A nanobody against a LytR/AlgR family response regulator

A glutamate in one strand of the target stood out at this site, because the starting nanobody both hydrogen-bonded to its backbone and packed against it. The target was a DNA-binding LytR/AlgR family response regulator from Flavobacteriaceae, possibly just one domain of it. All structures were predicted, and every effect on binding was judged from how a model rated the interface, with nothing measured.

Target sequence: MKNLIIAFSGKNKIQYIQGLKDYLKIYVSHSPKPILTLMSFREINDKVSSQQFFRVHKSFIINASHIEAIQKSKIIIGKIRIPIGESYRADFLHRLGLK

Starting nanobody: QVQLQESGGGLVQPGGSLRLSCAASGRIGGIVSMSWFRQAPGKEREFVAVAYRVRGRTFYADSVQGRFTVSRDDAKNTVYLQMNSLKPEDTAVYYCAILALLPDDVAYRYWGQGTQVTVSS

Predicted structure:
């Protein structure tokens, strides 16, 4: 069931967003299935706060409130290890105050 | 190795104010962010506010925007949450959380034990 209104009503439940060729997968807390939507990263960036949602890879936006760890080039959110893309690393670390 | 000590919870009437504190101690290389979350009975824990290391960089959940103010004292490794205009729906256990650097250039999130805030109508 597509439930885009619920996802944007509770943005803090969004853990991360994965981009595919034709859609985004929006992963929310305590749901095994992502919400699928025909949106670009540009469009989703207009819907979420850049103070909390960070583009970390060509294929990933993460919610910083769900970061459990950062280890080398990986961000740990739940059981998922999300890569930090080389061209995104400097900006990501700067926004976190690490660089 | 990292310990968080929360304080300042209690009972308050609607429209009242409370100030929460949370001090971090232990072996910390730095603190990336200091945050508040809350969990009401029967609900999932939700984000409330975050203060990043860069001064003035804060962010709030929509439900508390304009009523709550987060701040941090980096000299004391302490985060505060000033809660004004409290409503019954703010009743929850409030958790302090930090995203902390450890000596090996890794970062981990650490959680406090929580402090109860009850807004009674």
């Amino acid at each position: 069931m597509k439930n885009l209104i619920i996802a944007f009503s509770g943005k803090n439940k969004i853990q991360y967003i994965q981009g595919l060729k034709d859609y985004l997968k929006i992963y929310v807390s305590h749901s095994p299935k992502p919400i699928l939507t025909l949106m670009s990263f540009r469009e989703i960036n207009d819907k979420v706060s850049s103070q909390q949602f960070f583009r970390v890879h060509k294929s990933f936006i993460i919610n910083a409130s769900h970061i459990e760890a950062i280890q080398k080039s990986k961000i740990i959110i739940g059981k998922i290890r999300i890569p930090i893309g080389e061209s995104y690393r400097a900006d990501f670390l700067h926004r976190l105050g690490l660089k | 190795q990292v310990q968080l000590q929360e304080s300042g919870g209690g009972l308050v009437q609607p429209g009242g104010s409370l100030r929460l504190s949370c001090a971090a101690s232990g072996r910390i290389g730095g603190i990336v962010s200091m945050s508040w979350f809350r969990q009401a009975p029967g609900k999932e824990r939700e984000f409330v506010a975050v203060a990043y290391r860069v001064r003035g960089r804060t962010f709030y959940a929509d439900s508390v925007q304009g009523r709550f103010t987060v701040s941090r004292d980096d000299a004391k490794n302490t985060v505060y949450l000033q809660m004004n205009s409290l409503k019954p729906e703010d009743t929850a256990v409030y958790y302090c959380a930090i995203l902390a650097l450890l000596p090996d250039d890794v970062a981990y999130r650490y959680w406090g034990q929580g402090t109860q805030v009850t807004v009674s109508s």

Numbering ran sequentially along each chain. The glutamate was the target's Glu68, held by the binder's Arg109 in CDR3. CDR1 lay against the target's Leu96 and Leu98, and CDR2 reached its loop around Gln51 and Gln52. Each mutant of the binder was compared with the baseline, the best design up to that point.

1. V32F+V54L+L101V+A107F ranked far worse. In CDR1, Val32 had touched the target's Leu96 and Leu98, whereas Phe32 kept only Leu98. In CDR3, Phe107 added a contact with that same leucine, and Val101 lost a faint one. Two new rings may have crowded this patch, though no mutation was isolated.

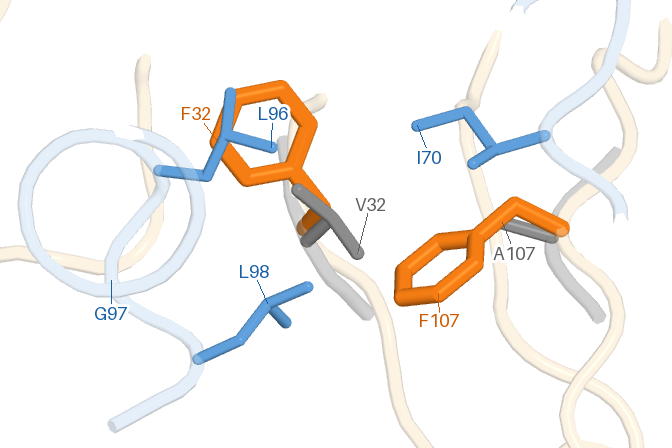
A107F and V32F are shown near the target's Ile70, Leu96 and Leu98, with old side chains gray, new ones orange and target residues blue. In every panel, a dashed line is a polar contact in that particular model; the discussion ignores those that don't recur across predictions.

2. Y52T+F59M+L99V+V106L was computed to be strongly unfavorable and could not be placed with confidence. The binder's Tyr52 had hydrogen-bonded to the target's Gln51 and Gln52, and its Phe59 had packed against both. Removing both CDR2 rings plausibly hurt, although the two CDR3 mutations may have contributed.

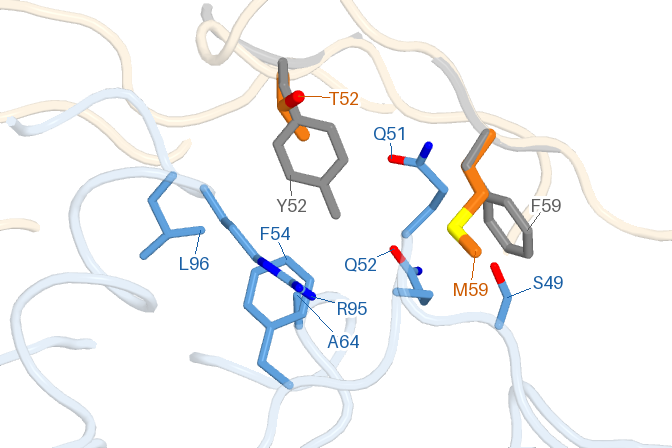
F59M and Y52T are overlaid on the earlier pose, near the target's Ser49, Gln51 and Gln52.

3. V32W+R109I also ranked far worse, with no reliable pose. The binder's Arg109 had hydrogen-bonded to the backbone of the target's Ala64 and Ile67, which an isoleucine side chain cannot do. Tryptophan may also have been too bulky at binder position 32.

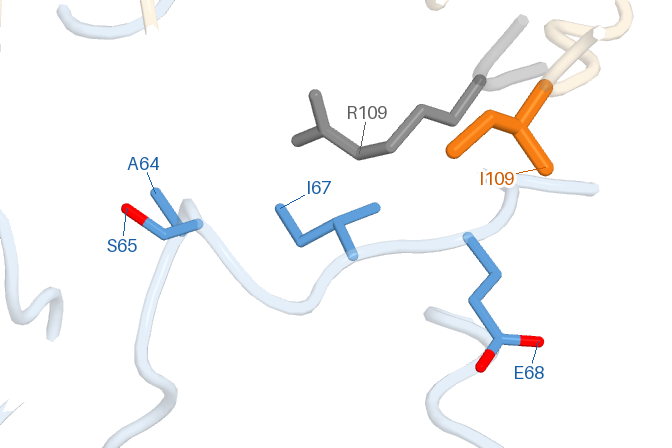
R109I is shown beside the target's Ala64, Ile67 and Glu68.

4. Y52D+L99F ranked worse. The binder's Asp52 made no lasting contact, giving up the tyrosine's hydrogen bonds. In CDR3, Phe99 kept the leucine's contact with the target's Ile67 and added Ile70, but this extra packing did not rescue the mutant.

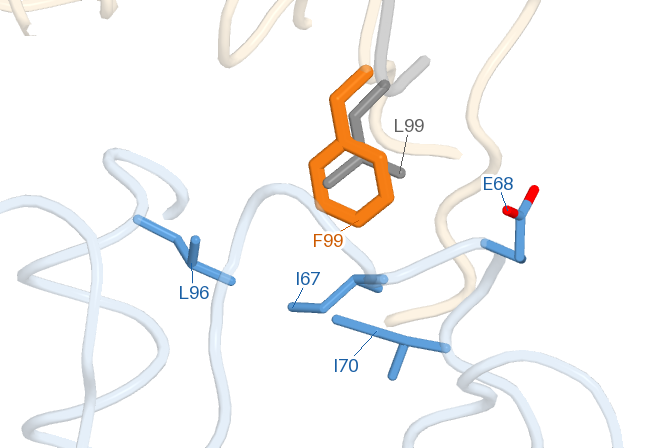
L99F is shown beside the target's Ile67 and Ile70.

5. G30I+V32I was computed to be favorable and became the baseline. In CDR1, Ile30 brushed the target's Leu98 where glycine had made no steady contact, and Ile32 kept both target leucines. A modest addition of aliphatic surface probably suited this nonpolar patch.

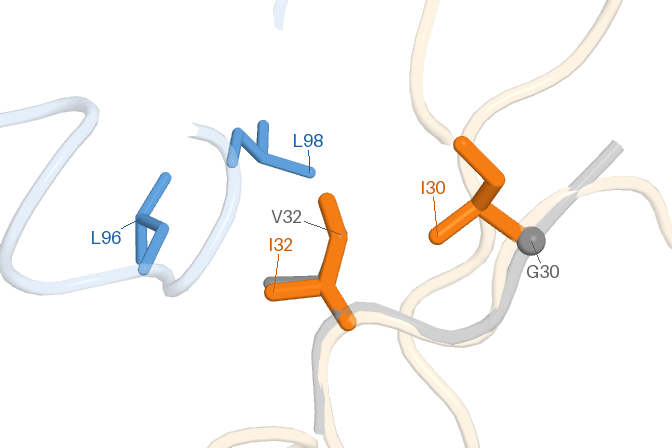
V32I and G30I are shown with the target's Leu96 and Leu98.

6. Y52V+R53S+F59Q ranked far worse, and its placement was uncertain. In the baseline, the binder's Tyr52 had hydrogen-bonded to the target's Gln52, Arg53 to the backbone of Gly97, and Phe59 had covered the Gln51 loop. Smaller side chains may have left CDR2 too little to rest on.

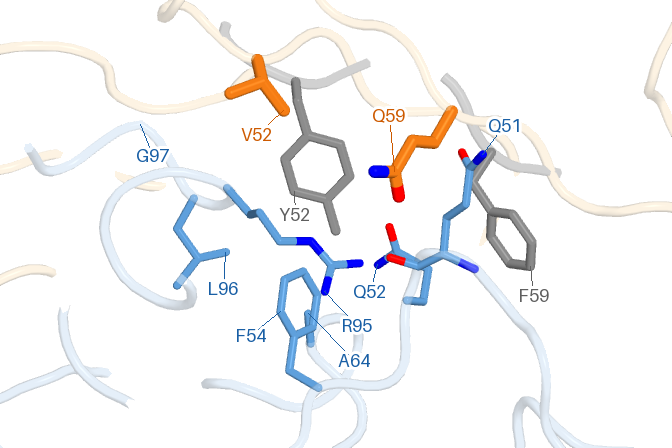
F59Q and Y52V are shown near the target's Gln51, Gln52 and Phe54.

7. For L101Y+Y108P, the computed effect was strongly unfavorable. The binder's Tyr101 still touched the target's Leu98, but Pro108 lost the hydrogen bond to Gln71 and only grazed Ala69. Neighboring Arg109 lost its bond to the target's Ala64. Proline restricts the backbone and may have distorted this stretch of CDR3.

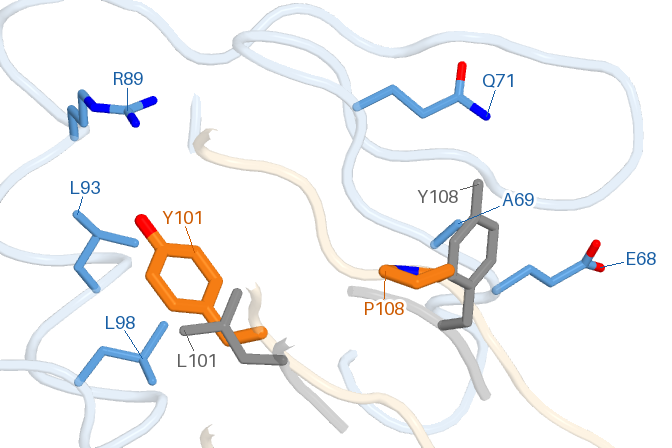
Y108P and L101Y are shown with the target's Ala69, Gln71 and Leu98.

8. Y52W+V54A+Y108K ranked better and was carried forward. The binder's Trp52 traded a hydrogen bond to the target's Gln52 for packing against Phe54, Ala64 and Leu96. The binder's Ala54 and Lys108 both made less contact than their predecessors. The broad indole meeting a nonpolar surface was therefore the likeliest, though unproven, source of the gain.

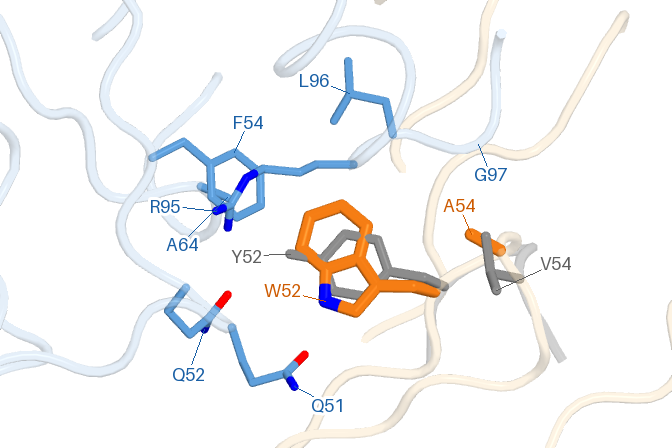
Y52W and V54A are shown near the target's Phe54, Ala64 and Leu96.

9. G29S+R55G+G56R+A107V was computed to be favorable and became the new baseline. Binder positions 29, 55 and 56 had no steady contact before or after. Val107, like alanine, packed against the target's Ile70 and paired with its backbone. Valine suits strand geometry, but the contacts did not explain the improvement.

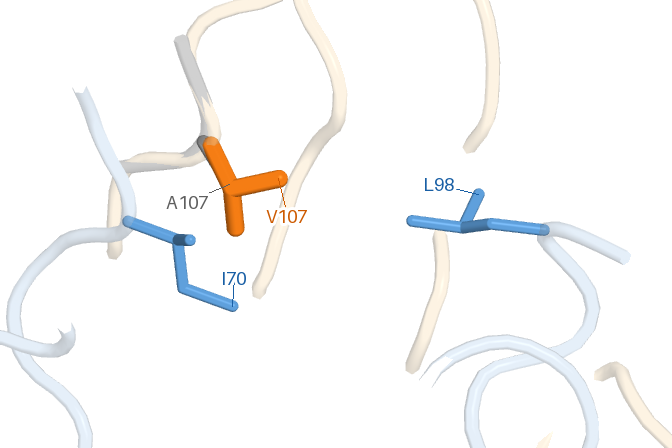
A107V is shown beside the target's Ile70 and Leu98.

10. D104S+K108Y left the ranking essentially unchanged and was not kept. Binder position 104 stayed off the interface, while Tyr108 packed against the target's Ala69, which lysine had only skimmed. That added contact seemed to matter little.

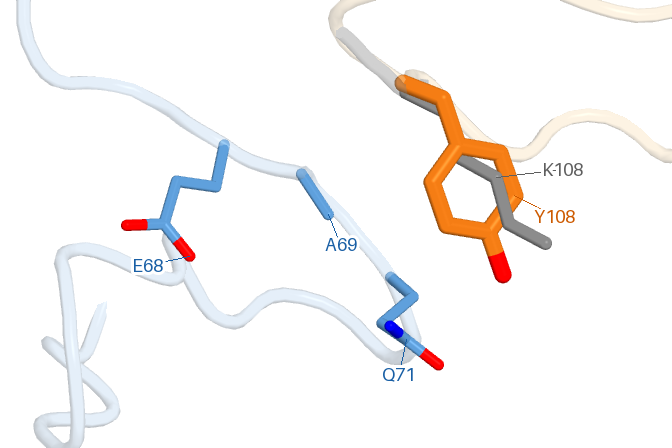
K108Y is shown near the target's Glu68, Ala69 and Gln71.

11. I32V+W52F+K108L ranked worse. The binder's Val32 retained both target leucines, and Leu108 made only faint contacts. Phe52, however, kept just the target's Ala64, losing Phe54 and Leu96, and the binder's Arg109 lost its bond to Ala64. The smaller ring probably covered this surface less well.

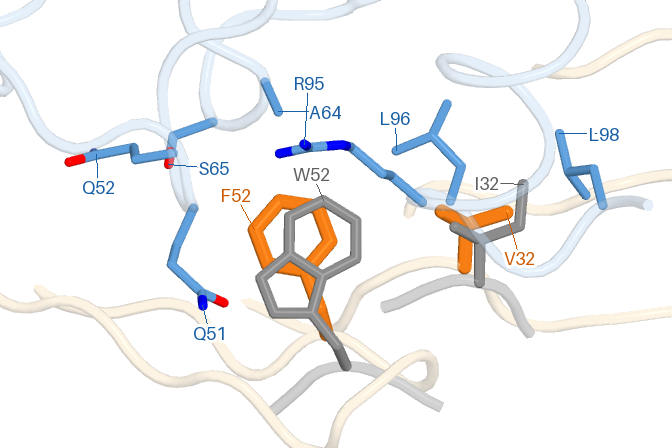
W52F and I32V are shown near the target's Ala64, Leu96 and Leu98.

12. I32V+R53Y+T58L was computed to be about neutral, so the baseline stayed. The binder's Val32 again held both leucines, Tyr53 packed against the target's Gly97, and Leu58 lost a faint touch on Gln51. Valine's apparent tolerance here made it a less likely cause of the previous decline.

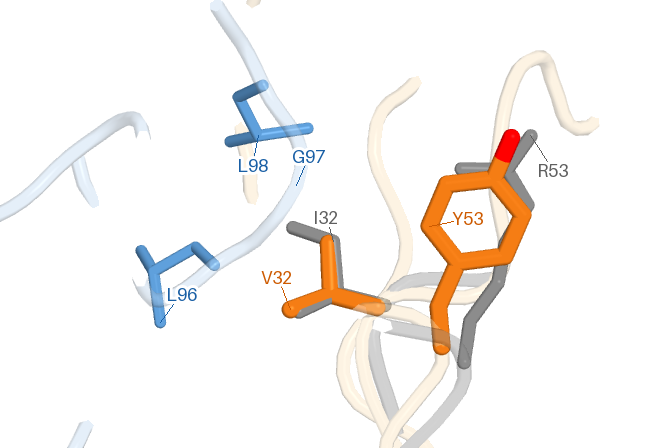
I32V and R53Y are shown with the target's Leu96, Gly97 and Leu98.

13. R57Q+R109M ranked far worse. In CDR2, Gln57 exchanged a bond to the target's Arg95 backbone for one to Gln51. The binder's Met109 kept the pairing with the target's Glu68 but lost the bonds to Ala64 and Ile67. Methionine offers arginine's flexibility without its hydrogen-bond donors, which probably mattered.

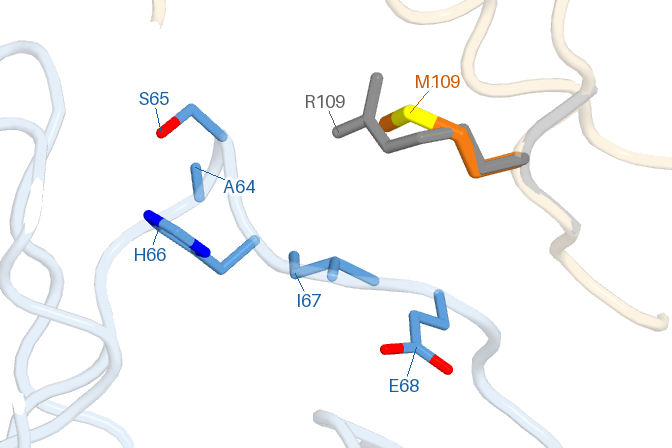
R109M is shown beside the target's Ala64, Ile67 and Glu68.

14. R53H+R57Y+L99F was computed to be strongly unfavorable. The binder's His53 made no steady contact, and Tyr57 left the target's Arg95 for Gln51, which the binder's Phe59 no longer touched. Phe99 again reached the target's Ile70 as well as Ile67. Both mutants carrying it had declined, though always with other mutations present.

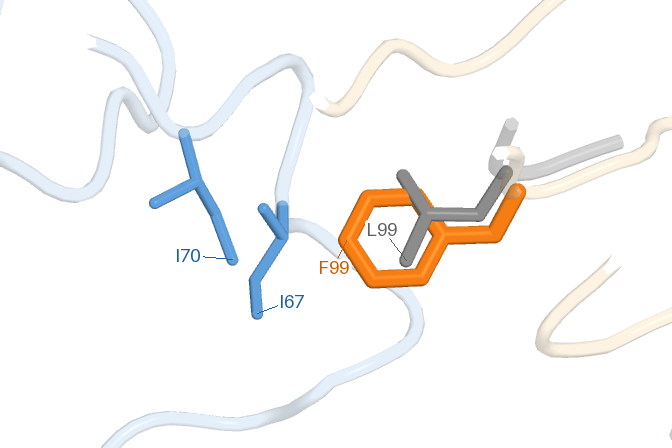
L99F is shown with the target's Ile67 and Ile70.

15. I30G+A54L+R109N ranked far worse. The binder's Gly30 gave up the target's Leu98, while Leu54 gained packing against Arg95 and Gly97. Asn109 kept the Glu68 contacts but, though polar, was apparently too short to bond to the target's Ala64 and Ile67. Either loss could have contributed.

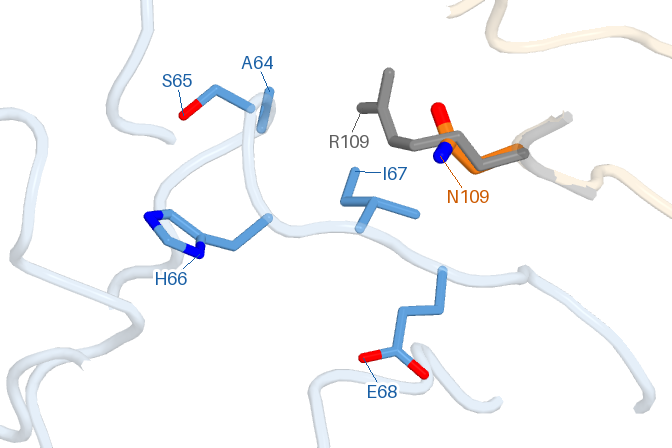
R109N is shown beside the target's Ala64, Ile67 and Glu68.

16. T58S+F59H ranked about level with the baseline and was not adopted. The binder's Ser58 made no steady contact. His59 preserved the packing against the target's Ser49, Gln51 and Gln52 and added a hydrogen bond to Ser49, suggesting that either flat ring suited this polar loop. The binder's Arg56 replaced Arg57 in bonding to the target's Arg95.

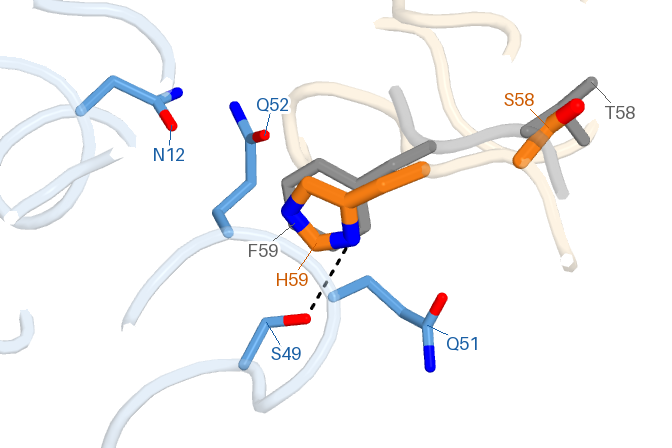
F59H and T58S are shown near the target's Ser49, Gln51 and Gln52.

17. The computed effect of T58I+L99E was strongly unfavorable. The binder's Ile58 lost only a faint contact, as leucine and serine had without evident cost. Glu99 still touched the target's Ile67, but placing a carboxylate against a nonpolar side chain probably carried a heavy desolvation penalty.

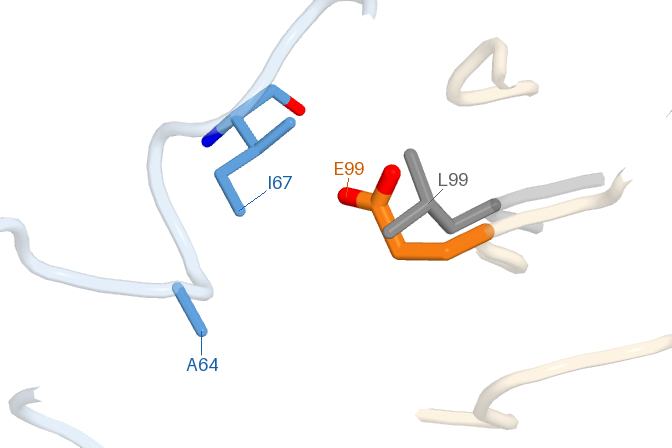
L99E is shown with the target's Ala64 and Ile67.

18. T58H+R109H ranked worse. The binder's His58, like threonine, just grazed the target's Gln51. His109 kept the bonds to the target's Ile67 and Glu68 and added packing against Ser65, but lost Ala64. Partial retention of arginine's bonds may explain why this decline was milder than those of the other mutants at position 109.

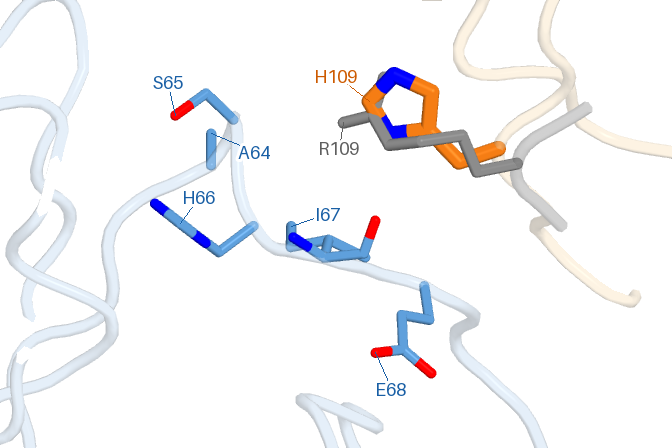
R109H is shown beside the target's Ala64, Ser65, Ile67 and Glu68.

19. A54L+V106D was computed to make little difference and was not kept. The binder's Leu54 packed against the target's Arg95 and Gly97, where alanine had made only light contact. Asp106 touched the target's Gln71 as valine had, so this polar neighbor appeared to tolerate a charge.

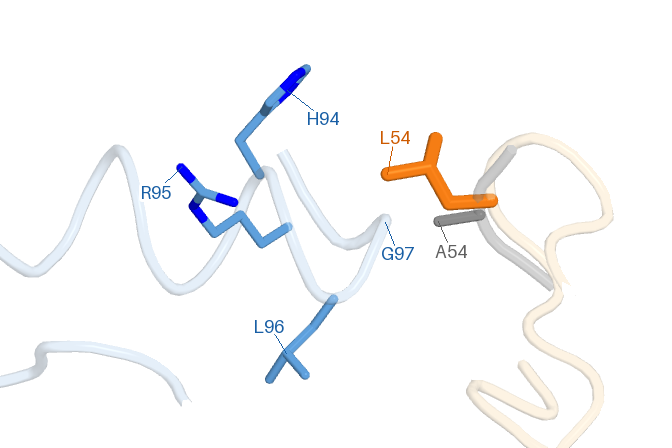
A54L is shown near the target's His94, Arg95, Leu96 and Gly97.

The best design was mutant 9, which also carried the mutations of mutants 5 and 8. It ranked far better than the start, with a confidently predicted interface.

Final nanobody: QVQLQESGGGLVQPGGSLRLSCAASGRISIIISMSWFRQAPGKEREFVAVAWRAGRRTFYADSVQGRFTVSRDDAKNTVYLQMNSLKPEDTAVYYCAILALLPDDVVKRYWGQGTQVTVSS

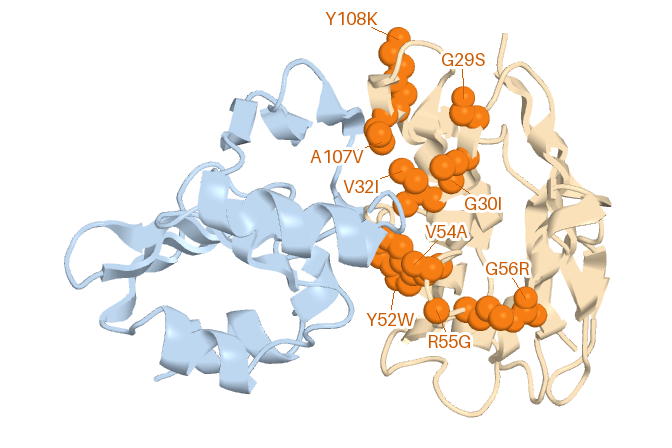
The final complex is shown with the target pale blue, the binder pale orange and the changed side chains as orange spheres.

The predictions favored a binder that gripped the target's backbone and covered the nonpolar surface beside it. Arginine at binder position 109 bonded to the target's Ala64, Ile67 and Glu68, and every mutant replacing it ranked lower. Valine at 107 extended the backbone pairing to the target's Ile70. The preferred packing came from tryptophan at 52 against the target's Phe54, Ala64 and Leu96, leucine at 99 against Ile67, and medium aliphatic side chains at 30 and 32 against the Leu96 and Leu98 patch. A flat ring at 59, phenylalanine or histidine, suited the target's Gln51 loop.

Binder positions 54, 58, 104 and 106 appeared more forgiving. The predictions argued against small residues at 52, aromatics at 32, charge or a ring at 99, proline at 108 and replacing Arg57, although each of these was tested only alongside other mutations.